A binder for this site on a Staphylococcus YolD-like family protein must cover exposed hydrophobic side chains while accommodating the acidic and polar groups around them. The binder here is an antibody Fv. All complexes are modelled, and every binding outcome is predicted from those models rather than measured.

Target: MPEQHEILNQYIKDQDKIDMPLLSDEQLQEINEKVSHKIRHHVIADVSYWKNGYILSIQCYINKVDEFGGTMLITNENGKDSLKIPLSNIISVE

Starting design: VH: EVQLVESGGGLVQPGGSLRLSCAASGFTDIIGTMHWVRQAPGKGLEWVGWIDTGDGSTDYADSVKGRFTISADTSKNTAYLQMNSLRAEDTAVYYCARLILLRGYWGQGTLVTVSS VL: DIQMTQSPSSLSASVGDRVTITCRASQDINDILAWYQQKPGKAPKLLIYSASILHSGVPSRFSGSGSGTDFTLTISSLQPEDFATYYCQQLFNKHWTFGQGTKVEIK

Co-folded model of the target and the binder:
Amino acid sequence: MPEQHEILNQYIKDQDKIDMPLLSDEQLQEINEKVSHKIRHHVIADVSYWKNGYILSIQCYINKVDEFGGTMLITNENGKDSLKIPLSNIISVE
Amino acid sequence: EVQLVESGGGLVQPGGSLRLSCAASGFTDIIGTMHWVRQAPGKGLEWVGWIDTGDGSTDYADSVKGRFTISADTSKNTAYLQMNSLRAEDTAVYYCARLILLRGYWGQGTLVTVSS
Amino acid sequence: DIQMTQSPSSLSASVGDRVTITCRASQDINDILAWYQQKPGKAPKLLIYSASILHSGVPSRFSGSGSGTDFTLTISSLQPEDFATYYCQQLFNKHWTFGQGTKVEIK
């Protein structure tokens, strides 16, 4: 019963997967500017990113960008509950 | 339109000096890392160095360390490559480049020829 | 420094052929790899970033795959405008390194 339900749910989720959206040069520049602003002013951000076929959204603080590691570090207000988001997967920052 | 434009290339004798400029337009700023990459005639791409325009830190390829200096003027959205003690093997097209979210953006390059 | 070994150095193929170019890193670079196309007298142009993500405006006949140390660029149906030299680049650390390039000639 539980195993069959989990298998069906996984099948449904796989049907809804999408590829990473294509972003224009203008969209990429806008994201870059907003990331810099959020870091400099330490203000809350709404970050949308692609992961494993889905678009996820999180309200967070942006702590730093590691251009050479290819990640953006996000946290809660106190610098805790950190997560690294691949730069290549960022869709929007508001 | 985002654009990087190199300038300042030309013919120079061995032992001479030359300063290249990389002007950025369509970018709000050049905050972050700016790279210089060169390509000798008929050869592959060789990284020269970078500057972090936020804190001014730099690093260089061993082949140019001590002879080349990278700087930036963020008020002019321009990075610079000062080349001293030039050698024939420095002959190349010099590109500036930057990343925006891991996407590489390159200028069209400027030719430097070091010849007696 | 991370060495990038690209193969082959050159190839000739006909329009419509499937072309495969490989790139091997001397250490694990995750997927922090880009592919560029360069035509004579022009700057390198980005095709693929993060090993497999197609850059905006690049034809869908281009694709990339791999992670870790072994990476592949594929052109599924070669077109006359694909005559160029192709480079892989690692961006995993601050010292960018490039493959030596693959020159693709159209018969």
């Amino acid at each position: 019963m539980p195993e069959q339900h989990e298998i069906l749910n996984q099948y449904i989720k796989d049907q809804d997967k999408i590829d990473m959206p294509l972003l224009s040069d203008e969209q990429l520049q806008e994201i870059n500017e907003k990331v810099s602003h959020k870091i400099r002013h330490h203000v809350i951000a709404d970050v949308s990113y692609w992961k494993n076929g889905y678009i996820l959204s999180i309200q967070c603080y942006i702590n730093k960008v590691d251009e050479f590691g290819g990640t953006m570090l996000i946290t809660n207000e106190n610098g805790k509950d950190s997560l690294k988001i691949p730069l290549s997967n960022i869709i929007s920052v508001e | 339109e985002v654009q990087l434009v190199e300038s300042g290339g030309g013919l120079v004798q061995p032992g001479g000096s030359l300063r290249l400029s990389c002007a950025a337009s369509g970018f709000t700023d050049i905050i972050g890392t700016m790279h210089w990459v060169r390509q000798a005639p008929g050869k592959g791409l060789e990284w020269v160095g970078w500057i972090d325009t936020g804190d001014g830190s730099t690093d260089y390829a061993d082949s140019v360390k001590g002879r080349f200096t990278i700087s930036a003027d963020t008020s002019k959205n321009t990075a610079y490559l000062q080349m001293n003690s030039l050698r024939a093997e420095d002959t190349a097209v010099y590109y500036c480049a930057r990343l925006i979210l891991l996407r590489g953006y390159w200028g069209q390059g400027t030719l430097v020829t070091v010849s007696s | 420094d991370i060495q990038m070994t690209q193969s082959p150095s050159s190839l000739s193929a006909s329009v419509g052929d499937r072309v495969t170019i490989t790139c091997r890193a001397s250490q694990d670079i995750n997927d922090i790899l880009a592919w560029y196309q360069q035509k004579p007298g022009k700057a390198p142009k980005l095709l693929i970033y993060s090993a497999s993500i197609l850059h905006s405006g690049v034809p869908s006949r281009f694709s990339g795959s791999g992670s870790g140390t072994d990476f592949t660029l594929t052109i599924s149906s070669l077109q006359p405008e694909d005559f160029a030299t192709y480079y892989c680049q690692q961006l995993f650390n601050k010292h960018w390194t490039f493959g030596q390039g693959t020159k693709v000639e159209i018969k």

Numbering is sequential along each chain. Binder residues are marked heavy or light, and all others belong to the target. Each candidate is compared with the parent sequence, the best design up to that point.

## Heavy H35S, light W96L

Heavy His35 in CDR-H1 rests against target Phe68, while light Trp96 in CDR-L3 has no consistent target contact. Put simply, H35S with W96L is predicted to make the binder stick less tightly. No reliable pose emerges. Shrinking two aromatic residues may loosen support for the loops, but their effects cannot be separated.

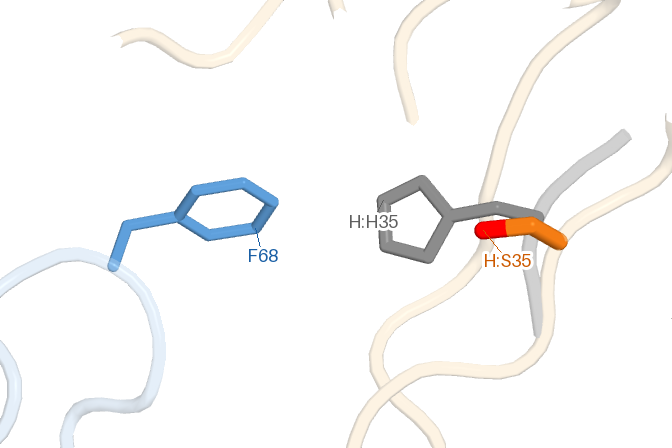
Heavy H35S near Phe68, with the old side chain gray, the new one orange and target residues blue. These views use one predicted model apiece and draw its polar contacts as dashes; only those that persist from model to model count as bonds in the text.

## Heavy I100K

Heavy Ile100 in CDR-H3 packs against target Leu28 and Asn32. The I100K candidate, set against the parent sequence, is a weaker predicted binder. Its placement is uncertain, and a charged lysine probably suits this partly hydrophobic helix face poorly.

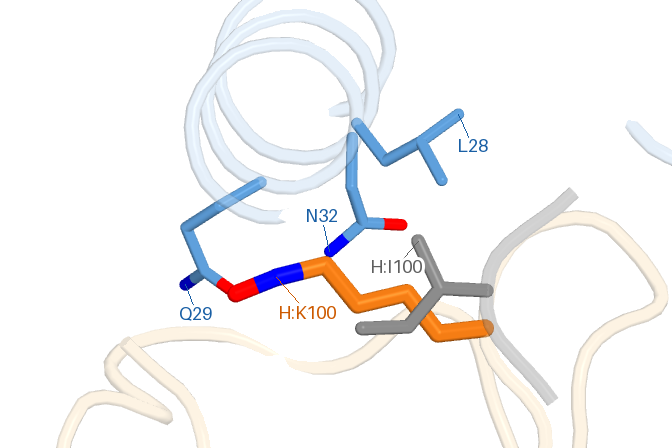
Heavy I100K with target Leu28, Gln29 and Asn32.

## Light I53L

Light Ile53 in CDR-L2 lies against target Met20. Once I53L is in the sequence, predicted affinity is higher, and the mutation is carried forward. The leucine only grazes Ser88 and Asn89. Elsewhere, heavy Arg103 gains a hydrogen bond to the Ser88 backbone and the heavy Gly26 backbone gains one to Gln29, while heavy His35 leaves Phe68. The benefit may come from a resettling of the whole interface.

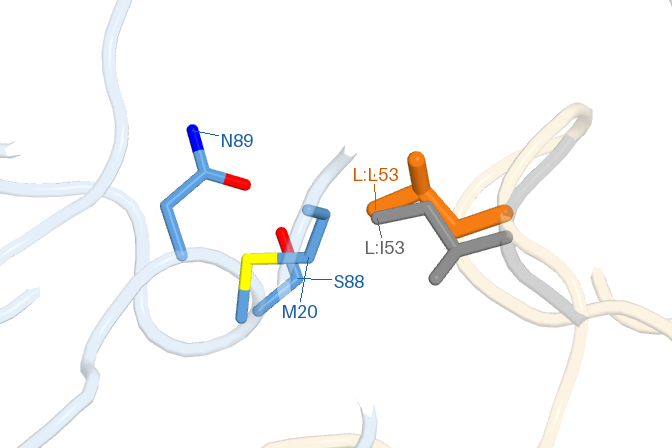
Light I53L with target Met20, Ser88 and Asn89.

## Heavy I100S, light L91V

Heavy Ile100 covers target Leu28 and Asn32, and light Leu91 in CDR-L3 brushes Glu67 and Phe68. In short, I100S with L91V is expected to make the binder hold far less tightly. The model finds no dependable pose. Serine, like lysine, would sacrifice isoleucine's hydrophobic packing, although the valine may also contribute.

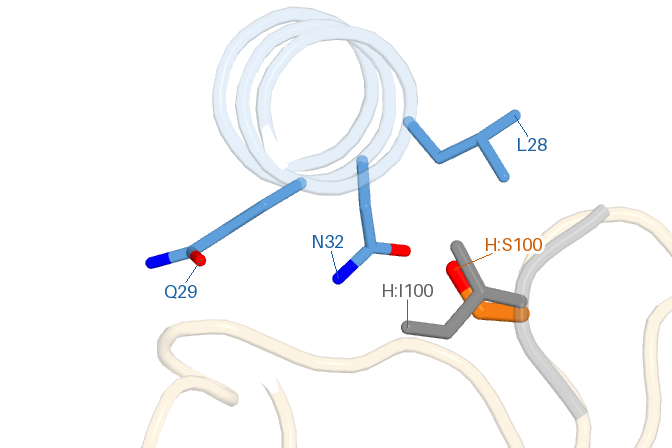
Heavy I100S with target Leu28, Gln29 and Asn32.

## Heavy I31M, light L53V

Heavy Ile31 in CDR-H1 has marginal contact with target Asn32 and Ser36, as does light Leu53 with Ser88 and Asn89. Beside the parent sequence, the I31M and L53V candidate is a much weaker predicted binder. No clear pose results, and such faint original contacts do not explain the loss.

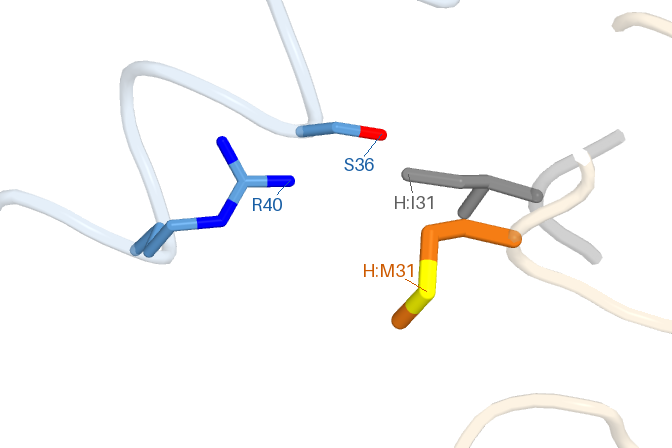
Heavy I31M with target Ser36 and Arg40.

## Heavy G32W, heavy L101I

Heavy Gly32 in CDR-H1 skims target Glu67, and heavy Leu101 in CDR-H3 nestles among Leu28, Ile31 and Leu87. With G32W and L101I in place, computed affinity is much lower. The complex is not reliably defined. Tryptophan may be too bulky for a glycine position, or isoleucine's branching may fit the hydrophobic patch poorly.

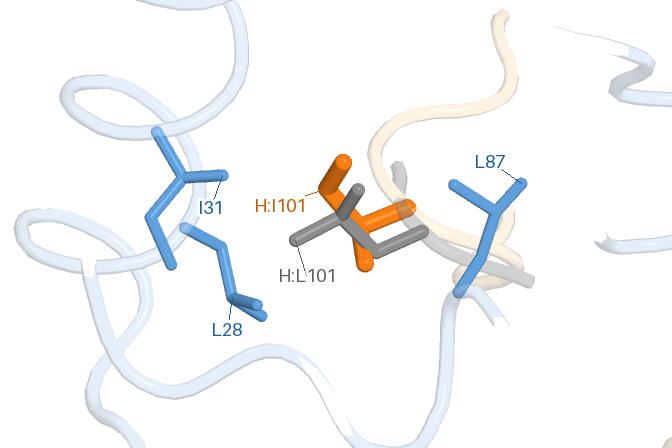
Heavy L101I with target Leu28, Ile31 and Leu87.

## Heavy R103Y

Heavy Arg103 in CDR-H3 packs against target Leu28 and hydrogen-bonds to the Ser88 backbone. Put simply, R103Y makes the binder stick far less tightly in the prediction. No trustworthy pose remains. Arginine combines an aliphatic stem with a hydrogen-bonding tip, a reach that a rigid ring probably cannot reproduce.

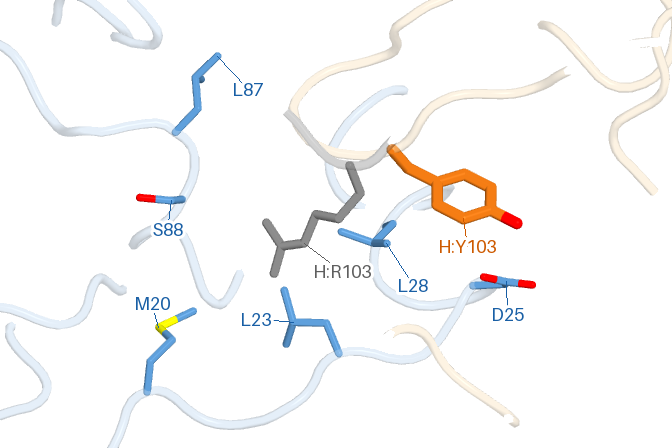
Heavy R103Y with target Met20, Leu23, Asp25, Leu28, Leu87 and Ser88.

## Heavy I31D, heavy L101P

Heavy Ile31 lies at the edge of target Asn32 and Ser36, while heavy Leu101 contacts Leu28, Ile31 and Leu87. The I31D and L101P candidate is predicted to be a far weaker binder than the parent sequence. Its pose is unresolved. Proline could distort CDR-H3, and aspartate brings charge to a formerly nonpolar position; either could be responsible.

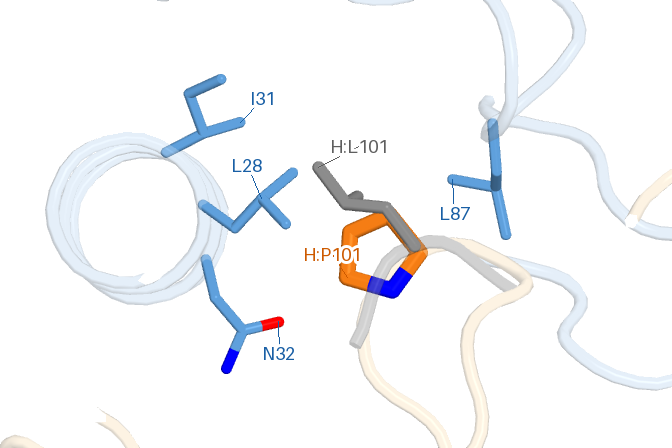
Heavy L101P, laid onto the parent's pose, with target Leu28, Ile31, Asn32 and Leu87.

## Light I32L

Light Ile32 in CDR-L1 makes slight contact with target Gly69. Once I32L is present, predicted affinity rises, and this candidate becomes the parent sequence. The leucine just reaches Phe68. Its shape may suit the target loop better, but the contacts offer little explanation.

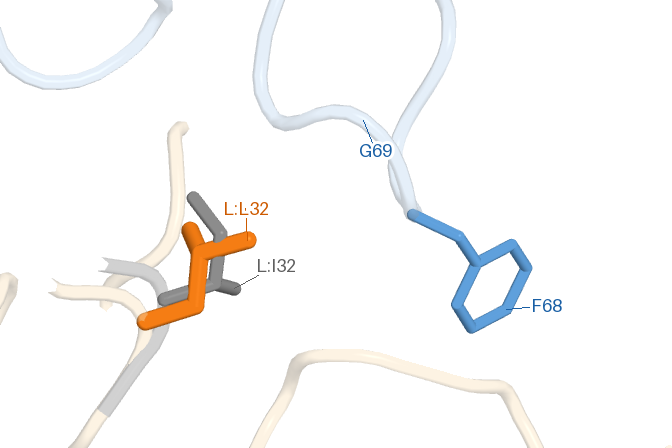
Light I32L with target Phe68 and Gly69.

## Heavy G26A, light N93R

Heavy Gly26 in CDR-H1 grazes target Glu33, and light Asn93 in CDR-L3 grazes Phe68. In short, G26A with N93R is expected to leave the binder sticking about as before, and neither is kept. The alanine brushes Gln29 and the arginine brushes Phe68, suggesting that both positions are peripheral.

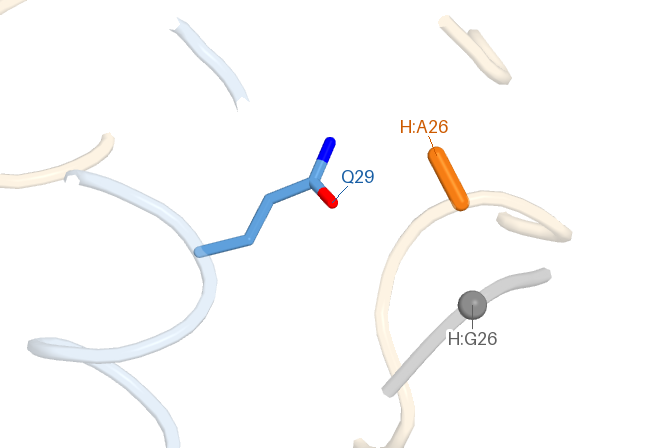
Heavy G26A with target Gln29.

## Heavy T33S, light F92R

Heavy Thr33 in CDR-H1 hydrogen-bonds to target Glu67, while light Phe92 in CDR-L3 scarcely meets Phe68. Set against the parent sequence, the T33S and F92R candidate is a stronger predicted binder, and both mutations are retained. Serine preserves the Glu67 bond, arginine adds one to the Phe68 backbone, and light Leu32 now packs against Gly69. The added bond is a plausible cause, though neither mutation is tested alone.

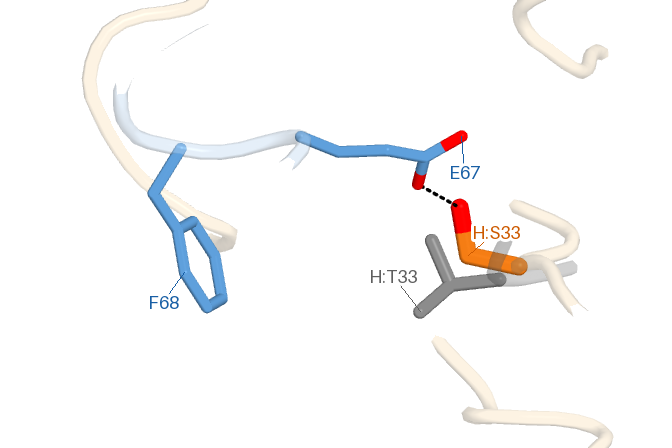
Heavy T33S with target Glu67 and Phe68.

## Light N30D, light N93T

Light Asn30 in CDR-L1 has no persistent target contact, and light Asn93 only skims target Phe68. With N30D and N93T in the sequence, computed affinity is essentially unchanged, so the parent sequence stands. The aspartate remains unengaged and the threonine still skims Phe68, consistent with tolerant positions on the rim.

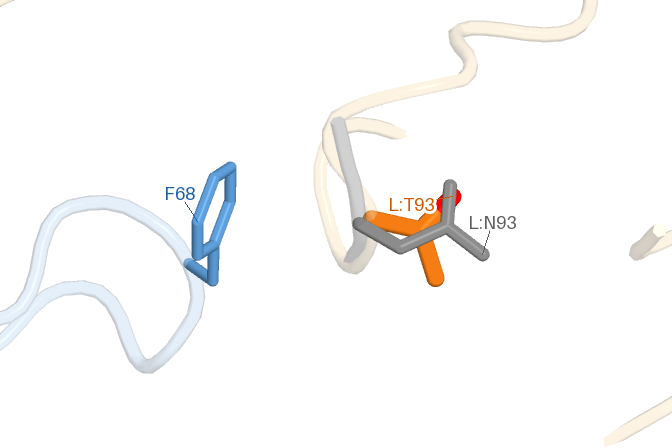
Light N93T with target Phe68.

## Heavy L101M, heavy R103L

Heavy Leu101 sits against target Leu28, Ile31 and Leu87, and heavy Arg103 bridges Leu28 and the Ser88 backbone. Put simply, L101M with R103L is predicted to make the binder stick much less tightly.

Methionine keeps the old contacts and adds Asn32 and Ile90, while the new leucine retains Leu28 but lacks the backbone bond. Heavy Asp29 gains a salt bridge to Arg40, and light His55 a hydrogen bond to Asp25. However, packing is lost between heavy Val2 and Asp25, heavy Ile100 and Leu28, and light Tyr49 and Ser88. Given the R103Y result, losing arginine is a likely cause, although methionine may share the blame.

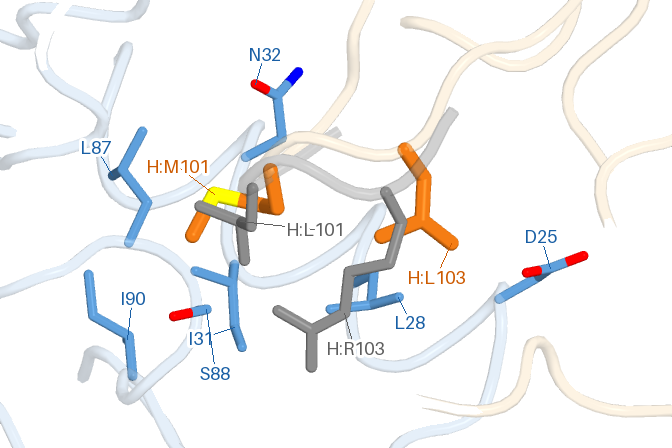
Heavy L101M and R103L with target Asp25, Leu28, Ile31, Asn32, Leu87, Ser88 and Ile90.

## Light Y49F, light H55K

Light Tyr49 in the framework packs against target Ser88, and light His55 in CDR-L2 borders Leu22 and Asp25. The Y49F and H55K candidate outperforms the parent sequence in predicted binding, and both mutations are carried forward. Phenylalanine keeps the Ser88 contact, and lysine forms a salt bridge with Asp25. Heavy Thr28 also gains packing against Ser36, and heavy Asp29 a salt bridge to Arg40. Charge pairing probably helps, but the credit belongs to the two mutations together.

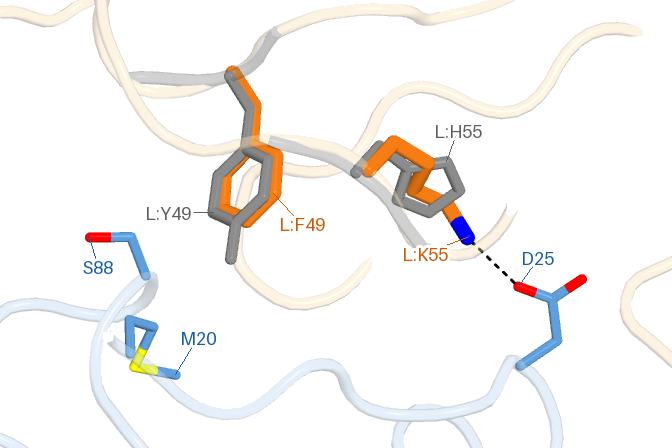
Light Y49F and H55K with target Met20, Asp25 and Ser88.

## Light L53T

In the current parent sequence, light Leu53 packs against target Met20. Once L53T is introduced, predicted affinity is far lower. Threonine makes no stable contact, heavy Thr28 loses its packing and hydrogen bond with Ser36, and the bridge from heavy Asp29 to Arg40 disappears. Isoleucine, valine and threonine all branch close to the backbone, so leucine's shape may matter here alongside its hydrophobicity.

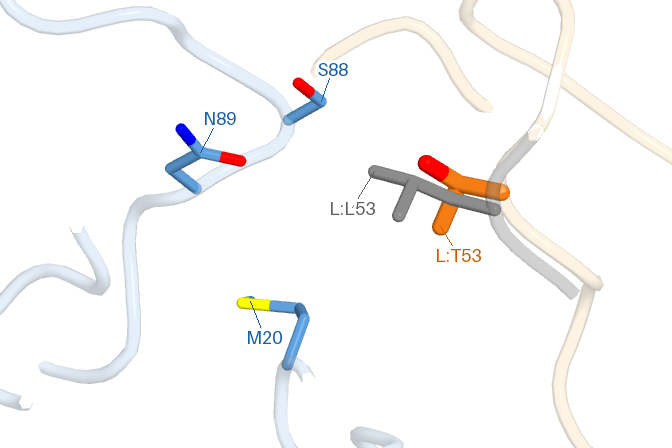
Light L53T with target Met20, Ser88 and Asn89.

## What the predictions favor

The best design carries heavy T33S and light I32L, Y49F, I53L, H55K and F92R. It is predicted to bind far better than the starting design, with a confidently modelled interface.

Final design: VH: EVQLVESGGGLVQPGGSLRLSCAASGFTDIIGSMHWVRQAPGKGLEWVGWIDTGDGSTDYADSVKGRFTISADTSKNTAYLQMNSLRAEDTAVYYCARLILLRGYWGQGTLVTVSS VL: DIQMTQSPSSLSASVGDRVTITCRASQDINDLLAWYQQKPGKAPKLLIFSASLLKSGVPSRFSGSGSGTDFTLTISSLQPEDFATYYCQQLRNKHWTFGQGTKVEIK

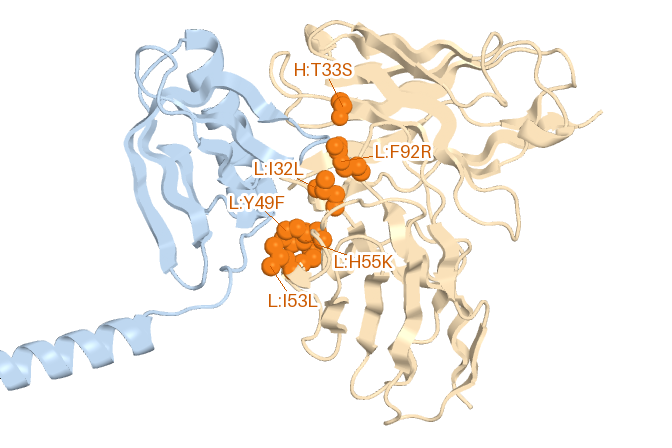
The final complex, with the target pale blue, the binder pale orange and side chains that differ from the start as orange spheres.

The predictions favor an aliphatic core, with heavy Ile100, Leu101 and Leu102 covering target Leu28, Ile31 and Leu87, and heavy Arg103 reaching the Ser88 backbone. Heavy Ile30 and Ile31 extend the nonpolar cover toward Ile39. Leucine is preferred at light 53, beside Met20, and at light 32, beside Gly69.

Around this core, the favored design matches polar partners. Light Lys55 and heavy Tyr105 engage Asp25, heavy Asp29 pairs with Arg40, a hydroxyl at heavy 33 meets Glu67, and light Arg92 bonds to the Phe68 backbone. Light 30 and 93 appear tolerant.

The models argue against polar or charged residues at heavy 100, replacement of heavy Arg103, and short branched residues at light 53. Changes at heavy 31 and 101 also warrant caution, although they are tested only alongside other mutations.